The surface that the binder covered on this target, a universal stress protein from a Planctomycetota bacterium, was built mainly from a glutamate-rich loop and the helix that follows it. It offered exposed aromatic and aliphatic side chains, with charged ones around them. All structures and outcomes described here came from computation, and none was measured in an experiment.

Target sequence: MFSRILVPVDFSPKNERAIATAREMARGKPKGRVTLLHVIEPVEGEWDKELEGFYEKLESRAANEMTRLMESLGDGDFKAESVIVVGNRLKEIVQRAGDHDLVILSSHPIALDDPQRGGLTVSYRAAILAPCPVLLVK

Starting binder, a 93-residue minibinder: MSEKESAEKLLEFLKERYKDEPEKKKYIKKFEEYLDKGVKVVSYNPDTGEVELKYGDTSLTIPLEYLDYEIDDIVFLVEKLTKKDNKRRKERQ

The two are predicted to dock like this:
Amino acid sequence: MFSRILVPVDFSPKNERAIATAREMARGKPKGRVTLLHVIEPVEGEWDKELEGFYEKLESRAANEMTRLMESLGDGDFKAESVIVVGNRLKEIVQRAGDHDLVILSSHPIALDDPQRGGLTVSYRAAILAPCPVLLVK
Amino acid sequence: MSEKESAEKLLEFLKERYKDEPEKKKYIKKFEEYLDKGVKVVSYNPDTGEVELKYGDTSLTIPLEYLDYEIDDIVFLVEKLTKKDNKRRKERQ
């Protein structure tokens, strides 16, 4: 029974189907919880000082986008929450999956005839590494 | 894809993304001015979601999503890129 659901989001239109799926799975579960997670990845290298205020700006914009997604998720009989962090997207998803019983990921279909397939995407790699069941919504 | 083609595709993305926000055109123009001054778009990969910028010996790779929210971020980032390279060059002297 999936009652603690993690939904990583990047604010793209793909997230709409993942959020709808999470809502349907949590419907009618008063102890259920859906957590929307957005991870802001910092630039690589020695940029911390040059970009100090920049990540706060990105976090503020992400909060505005998250408000819209939280409204679309609704507030049925389950608890809805959101998390915005700066960090490594794959690590944040995999570590947080340990505290959830389902991760729902937005994904693109992978073309079978493309040797440089999107199989290295964060969604695909998170599905392999997560310590809980993962549902890829395509 | 060459650096010239990558810059053209990135500009196409920005122009389409902000086509309904005419007040943002000045930031696209300012970015074009930086390209004329030697900033390079080393790679633009919408499939992996990354853009690599370069000025002199300094590179900056950013997630493409940074630019999806505000166009003035590209100008801010390019300004920081050029200043960091200039500082490095000065320190080598």
């Amino acid at each position: 029974m999936f009652s603690r659901i993690l939904v990583p989001v990047d604010f793209s239109p793909k997230n709409e189907r993942a959020i709808a799926t999470a809502r349907e799975m949590a419907r009618g579960k008063p102890k259920g919880r859906v957590t929307l997670l957005h991870v802001i990845e910092p630039v690589e290298g020695e940029w911390d000082k040059e970009l100090e205020g920049f990540y706060e700006k990105l976090e503020s914009r992400a909060a505005n986008e998250m408000t819209r997604l939280m409204e679309s998720l609704g507030d049925g009989d389950f608890k809805a929450e959101s998390v915005i962090v700066v960090g490594n997207r794959l690590k944040e998803i995999v570590q947080r999956a340990g505290d959830h019983d389902l991760v729902i990921l937005s994904s693109h279909p992978i073309a079978l005839d493309d040797p440089q397939r999107g199989g290295l995407t964060v969604s695909y790699r998170a599905a392999i590494l997560a310590p809980c069941p993962v549902l890829l919504v395509k | 894809m060459s650096e010239k083609e990558s810059a053209e595709k990135l500009l196409e993305f920005l122009k389409e993304r902000y086509k309904d926000e005419p007040e943002k055109k000045k930031y696209i123009k300012k970015f074009e001015e930086y390209l004329d001054k030697g900033v390079k778009v080393v790679s633009y990969n919408p499939d992996t979601g990354e853009v690599e910028l370069k000025y002199g010996d300094t590179s900056l790779t950013i997630p493409l999503e940074y630019l999806d929210y505000e166009i003035d971020d590209i100008v801010f980032l390019v300004e920081k890129l050029t200043k960091k390279d200039n500082k490095r060059r000065k320190e080598r002297q």

At the start, the binder's third strand lay against the target's V43 and W47, its third helix met W47, L51, F54, K57 and R61, and the loop between them reached toward F11, E41 and R89. Each trial was compared with the parent, meaning the best design up to that point. Mutations always refer to the binder.

Trial 1 was E65D+E70D+L77Y. In the binder's loop, E65 formed a salt bridge with the target's R89 and E70 rested on its R61, while L77, in the third helix, touched its F54. Predicted affinity fell sharply. The variant could not be placed reliably on the target, so its contacts were unknown. Shorter acids may have lacked reach, or tyrosine may have crowded F54, but the three effects could not be separated.

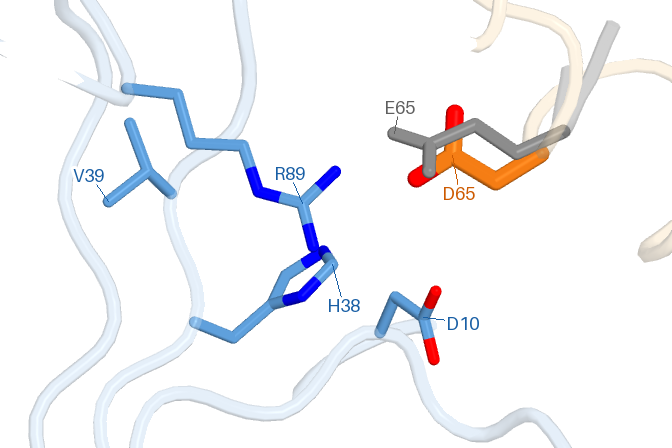
E65D near the target's D10, H38, V39 and R89, with the old side chain in gray, the new one in orange and target residues in blue. Dashes in these pictures mark polar contacts in a single prediction; the text goes by what most predictions agree on, which may be fewer bonds.

Trial 2 combined L60F+Y69H+L81M. The strand residue L60 lay against the target's V43 and W47, the loop residue Y69 against its F11, R61 and E65, and the helix residue L81 against its W47. Computed binding went far down, and no dependable pose emerged. Reshaping two neighbors of the same tryptophan may have spoiled the fit, though the smaller, more polar ring at 69 could also have contributed.

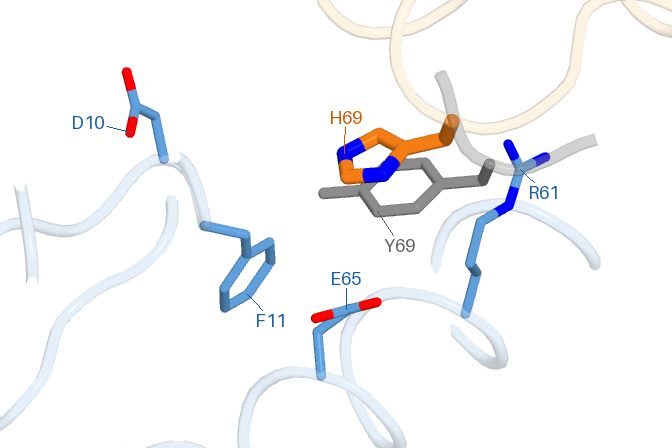
Y69H with the target's D10, F11, R61 and E65.

Trial 3 made the single mutation F76V, in the third helix, where phenylalanine touched the target's L51 and F54. Predicted affinity fell. The modelled arrangement was too uncertain to read, but valine is much shorter and less comfortable in a helix, so it probably covered this hydrophobic patch less well.

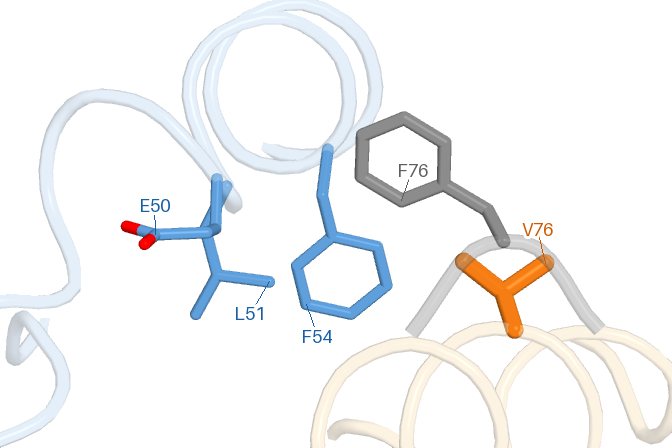
F76V beside the target's E50, L51 and F54.

In trial 4, T61I altered a strand residue that only grazed the target's V43 and E44. Computed binding stayed about level, and the parent was kept. Isoleucine merely brushed V43, suggesting that the extra hydrophobic surface found little to bury itself against.

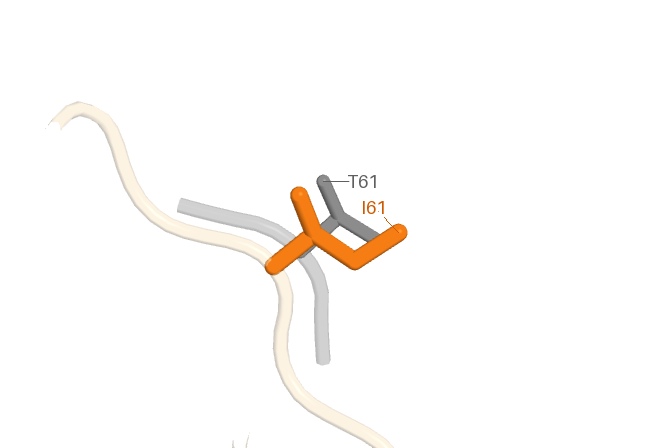
T61I, with no target residue near enough to be drawn.

Trial 5 tested T58D on the same strand, where threonine leaned on the target's W47. The mutation lowered predicted affinity and left the pose in doubt. Threonine is branched close to the backbone, which suits strands, and has a methyl group to offer a ring. Aspartate has neither feature, and its charge may have been costly to shield from water.

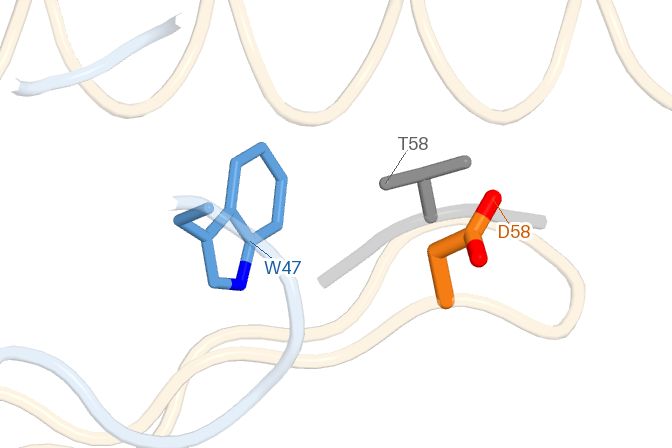
T58D next to the target's W47.

Trial 6 was L60F+Y69H+L77A. The binder's L60 touched the target's V43 and W47, Y69 touched its F11, R61 and E65, and L77 touched its F54. There was a large fall in predicted affinity, with no trustworthy placement. The mutations shared with trial 2 were natural suspects, but alanine would also have offered F54 much less surface, and none was tested alone.

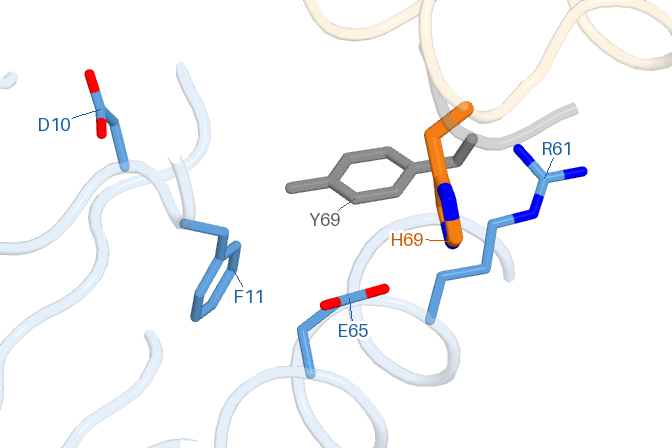
Y69H with the target's D10, F11, R61 and E65, the variant laid onto the earlier design's pose.

Trial 7 brought together I62L+E70D+L81N. On the strand, I62 made only glancing contact with the target's V43, while E70 met its R61 and L81 its W47. Computed binding went down steeply. How this variant would sit remained unresolved. A polar asparagine beside the tryptophan was one plausible cause among the three.

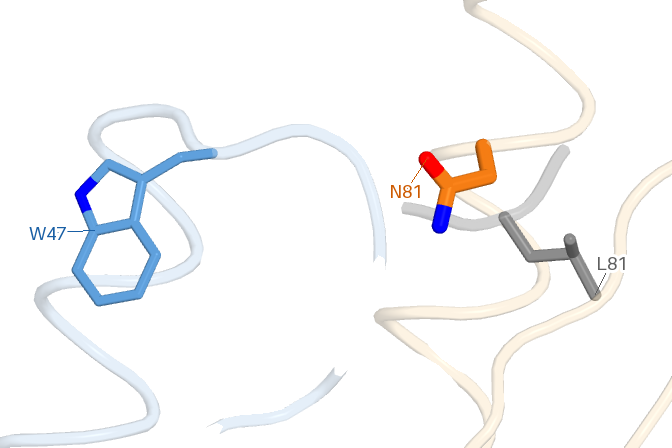
L81N alongside the target's W47.

Trial 8 changed only the helix leucine that rested on the target's W47, through L81I. Predicted affinity fell, and the model did not settle on a convincing pose. Isoleucine has the same volume but branches nearer the backbone, so this particular parent may have been sensitive to a small change in shape.

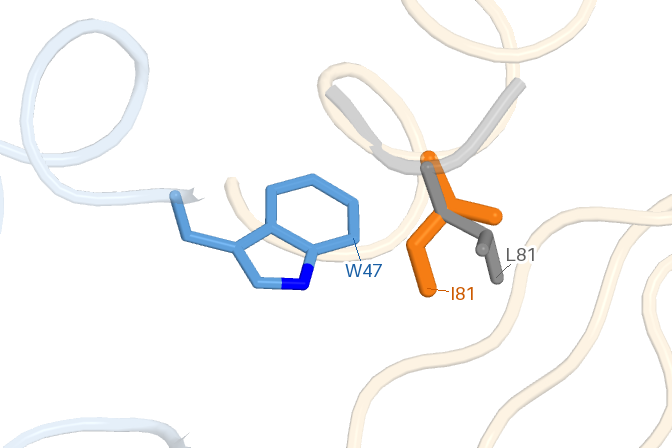
L81I and the target's W47.

Trial 9, D72A+D73A+F76L, lay entirely in the third helix. Both aspartates formed salt bridges with the target's K57 and R61, D73 also touched its F54, and F76 covered its L51 and F54. Down went computed binding, by a wide margin. No reliable contacts could be read, but alanines cannot pair with those basic residues, and the aromatic ring had been removed at the same time.

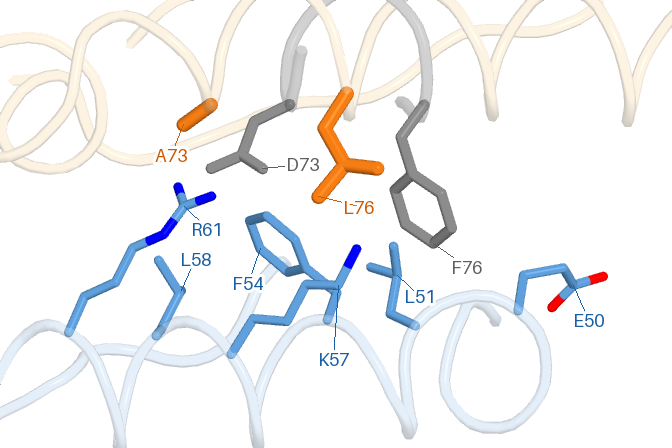
D73A and F76L facing the target's E50, L51, F54, K57, L58 and R61.

Trial 10 introduced L60M, at the strand position contacting the target's V43 and W47. Predicted affinity rose, and this design became the parent. Methionine kept both contacts, and its flexible, unbranched chain may have fitted them more closely. Elsewhere, the binder's D47 gained a salt bridge with the target's R117, and the binder's E50 came near the like-charged target E44. The binder's Y69 left the target's F11, and D72 lost its bridge to R61, so the benefit need not have been purely local.

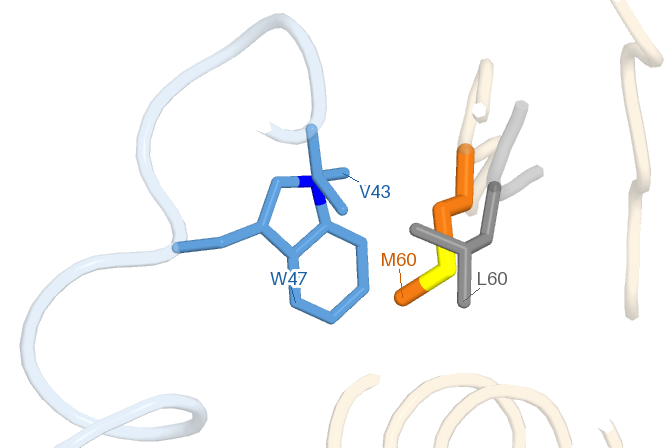
L60M with the target's V43 and W47.

Trial 11 tried K84R in the third helix. The lysine hydrogen-bonded to the backbone of the target's E46, lay against its W47 and E50, and formed a salt bridge with that glutamate. Computed binding went down. Arginine preserved the hydrogen bond, the bridge and the W47 contact but no longer packed against the target's E50, while the binder's Y69 regained the target's F11. Since the charge was unchanged, the broader tip of arginine was probably the poorer fit.

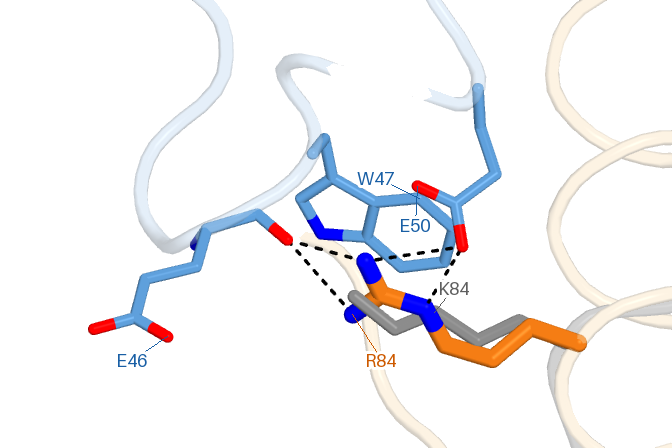
K84R among the target's E46, W47 and E50.

Trial 12 changed three loop residues with D47Y+Y66G+L67R. The binder's D47 was paired with the target's R117, and L67 had no lasting target contact. Y66 hydrogen-bonded to the backbone of the target's E41 and lay on its V43, F54 and L58. Predicted affinity rose greatly, making this the new parent.

None of the three new residues touched the target consistently. Instead, the binder's D68 gained a hydrogen bond to the target's H38 and packed against H38 and I40. The binder's Y69 now occupied the site that Y66 had held, touching V43, F54 and L58 and hydrogen-bonding to the backbone of E41 and V43. Glycine may have given the loop the freedom to rearrange, though no trial isolated it. The lesson was that a mutation can matter through where its neighbors end up.

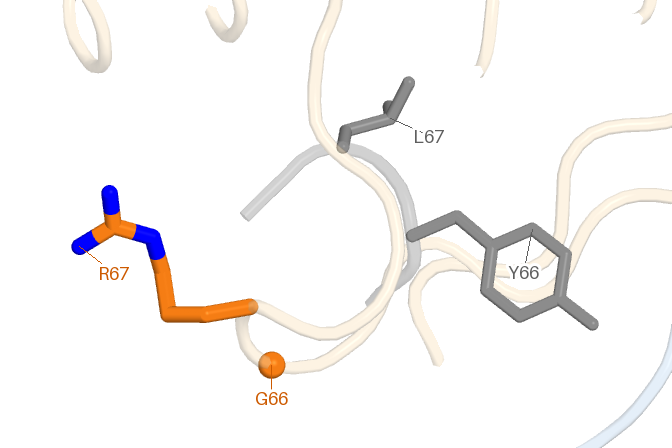
Y66G and L67R, with the old binder laid onto the new pose and no target residue close enough to be drawn.

Trial 13 applied D68N+L77I+L81F. Besides its contacts with the target's H38 and I40, D68 made a backbone hydrogen bond to R61. In this parent L77 touched the target's V43, L51 and F54, and L81 still met W47. The result was a steep fall in predicted affinity. Asparagine kept the backbone bond and touched H38, but lost the hydrogen bond to it and the I40 contact. Isoleucine reached only F54, phenylalanine stayed on W47, and the binder's P63 left the target's P42. Weaker anchoring at both 68 and 77 probably outweighed some new peripheral contacts.

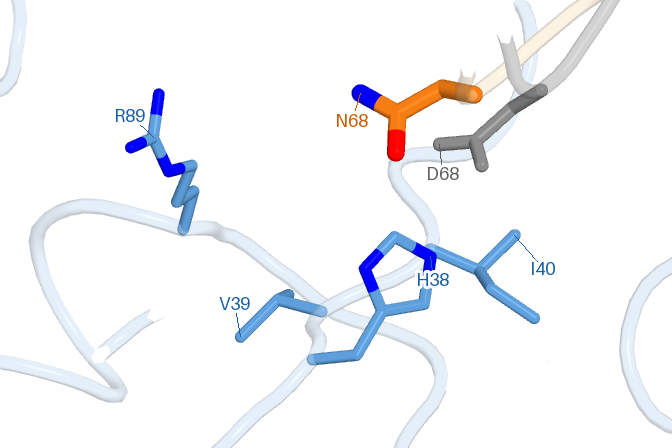
D68N near the target's H38, V39, I40 and R89.

Trial 14 was E65D+D68V+K80Q. The binder's E65 now only skimmed the target's R89, D68 held its H38 and I40, and the helix residue K80 lightly touched its W47, E50 and L51. Computed binding went down heavily. Valine packed against the target's F11, H38, I40, L58 and A62 but could not hydrogen-bond to H38, and the binder's Y69 lost its bond to the V43 backbone. D65 bridged to R89 while approaching the target's acidic D10, and Q80 stayed marginal. The added packing apparently did not repay the lost hydrogen bonds and possible repulsion.

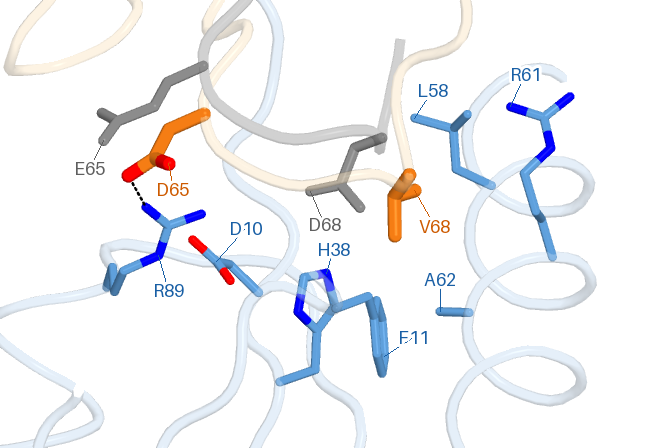
D68V and E65D with the target's D10, F11, H38, L58, R61, A62 and R89.

Trial 15 involved E65Y+Y69F+L77M. E65 was at the fringe of the target's R89, Y69 bonded to the backbone of its E41 and V43 while covering V43, F54 and L58, and L77 sat against V43, L51 and F54. Predicted affinity fell. Phenylalanine retained the packing but, lacking a hydroxyl, lost both hydrogen bonds. Methionine only brushed the leucine's former partners, and Y65 found no stable contact. Either loss, at 69 or 77, could have explained the fall, which came despite gains such as the binder's F76 returning to the target's L51.

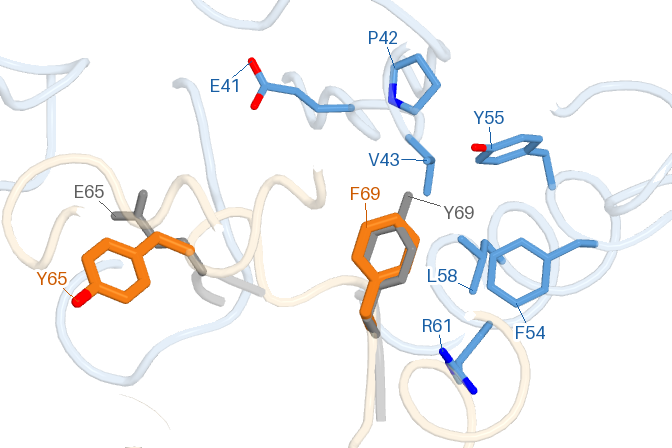
Y69F and E65Y with the target's E41, P42, V43, F54, Y55, L58 and R61.

Trial 16 combined E50R+E70K+L77H. The binder's E50, on its second strand, lay near the target's equally negative E44. E70 scarcely reached the target's R61, and L77 occupied the V43, L51 and F54 patch. Computed binding went a long way down. Arginine did form salt bridges with the target's E41 and E44, K70 remained peripheral, and histidine kept the leucine's partners. However, the binder's T61, L81 and K84 lost their packing on the target's E44, W47 and E50, respectively. A polar ring in a hydrophobic patch, together with this loosening, may have cost more than the new bridges supplied.

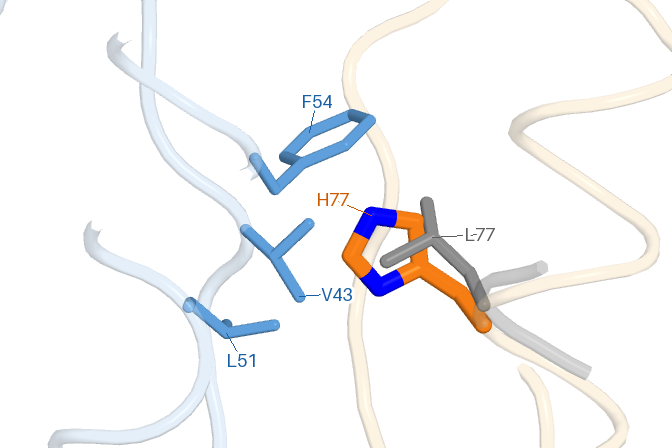
L77H against the target's V43, L51 and F54.

Trial 17 repeated L81I on the current parent, where leucine still touched the target's W47. Predicted affinity was essentially unchanged, and the mutation was not adopted. Isoleucine maintained the contact. The contacts did not explain the difference from trial 8, though a better-anchored parent may have absorbed the change more easily.

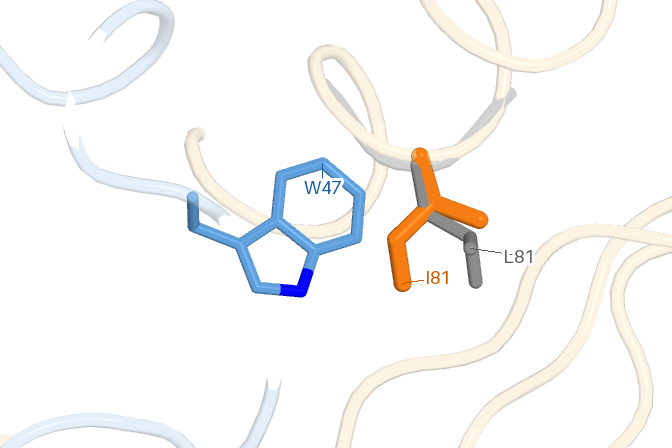
L81I beside the target's W47.

Trial 18 reversed a loop charge with E65R, where glutamate made only faint contact with the target's R89. Computed binding held roughly steady, so the parent stayed. Arginine ended up near the target's positive K14 and R89 without an evident penalty, suggesting that this position contributed little in the rearranged loop.

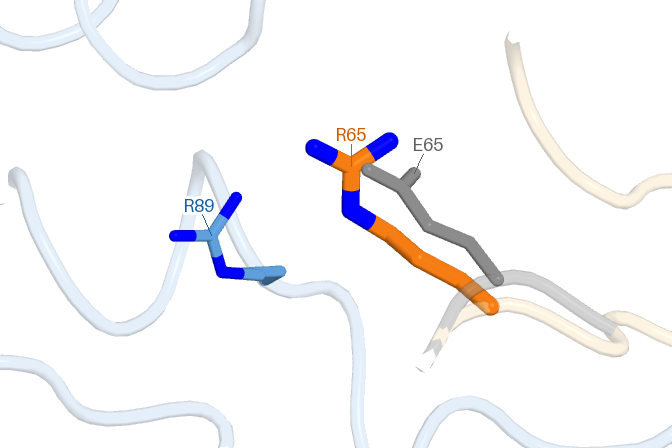
E65R near the target's R89.

The best design overall was the one from trial 12, carrying D47Y+L60M+Y66G+L67R. Its predicted affinity was far above that of the starting binder, and its interface was modelled with confidence.

Final binder: MSEKESAEKLLEFLKERYKDEPEKKKYIKKFEEYLDKGVKVVSYNPYTGEVELKYGDTSMTIPLEGRDYEIDDIVFLVEKLTKKDNKRRKERQ

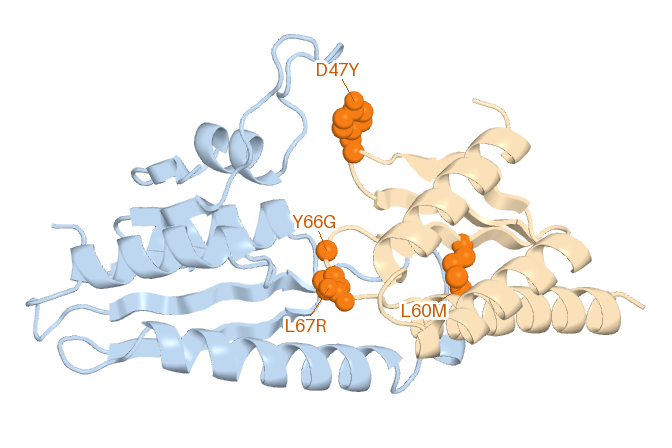
The whole final complex, with the target in pale blue, the binder in pale orange and side chains that differ from the start as orange spheres.

For this target, the predictions favored close coverage of the hydrophobic surface formed by V43, W47, L51, F54 and L58. On the binder, single mutations supported threonine at 58, methionine at 60, a large ring at 76 and lysine rather than arginine at 84, next to the target's E46 and E50. Position 81 suited an aliphatic residue, with leucine the safer choice. Evidence from combined mutations, and therefore less certain, favored leucine at 77, an acid at 73 facing the target's K57 and R61, aspartate at 68 for its H38, and tyrosine at 69 to bond with the backbone of its E41 and V43. That loop arrangement came with glycine at 66, alongside Y47 and R67.

The predictions argued against shrinking the side chains on the hydrophobic patch, putting polar groups against it, or trading the loop's hydrogen bonds for extra packing. Isoleucine at binder position 61 and, in the rearranged loop, arginine at 65 made little difference, and new salt bridges at the rim did not rescue designs whose central contacts had loosened.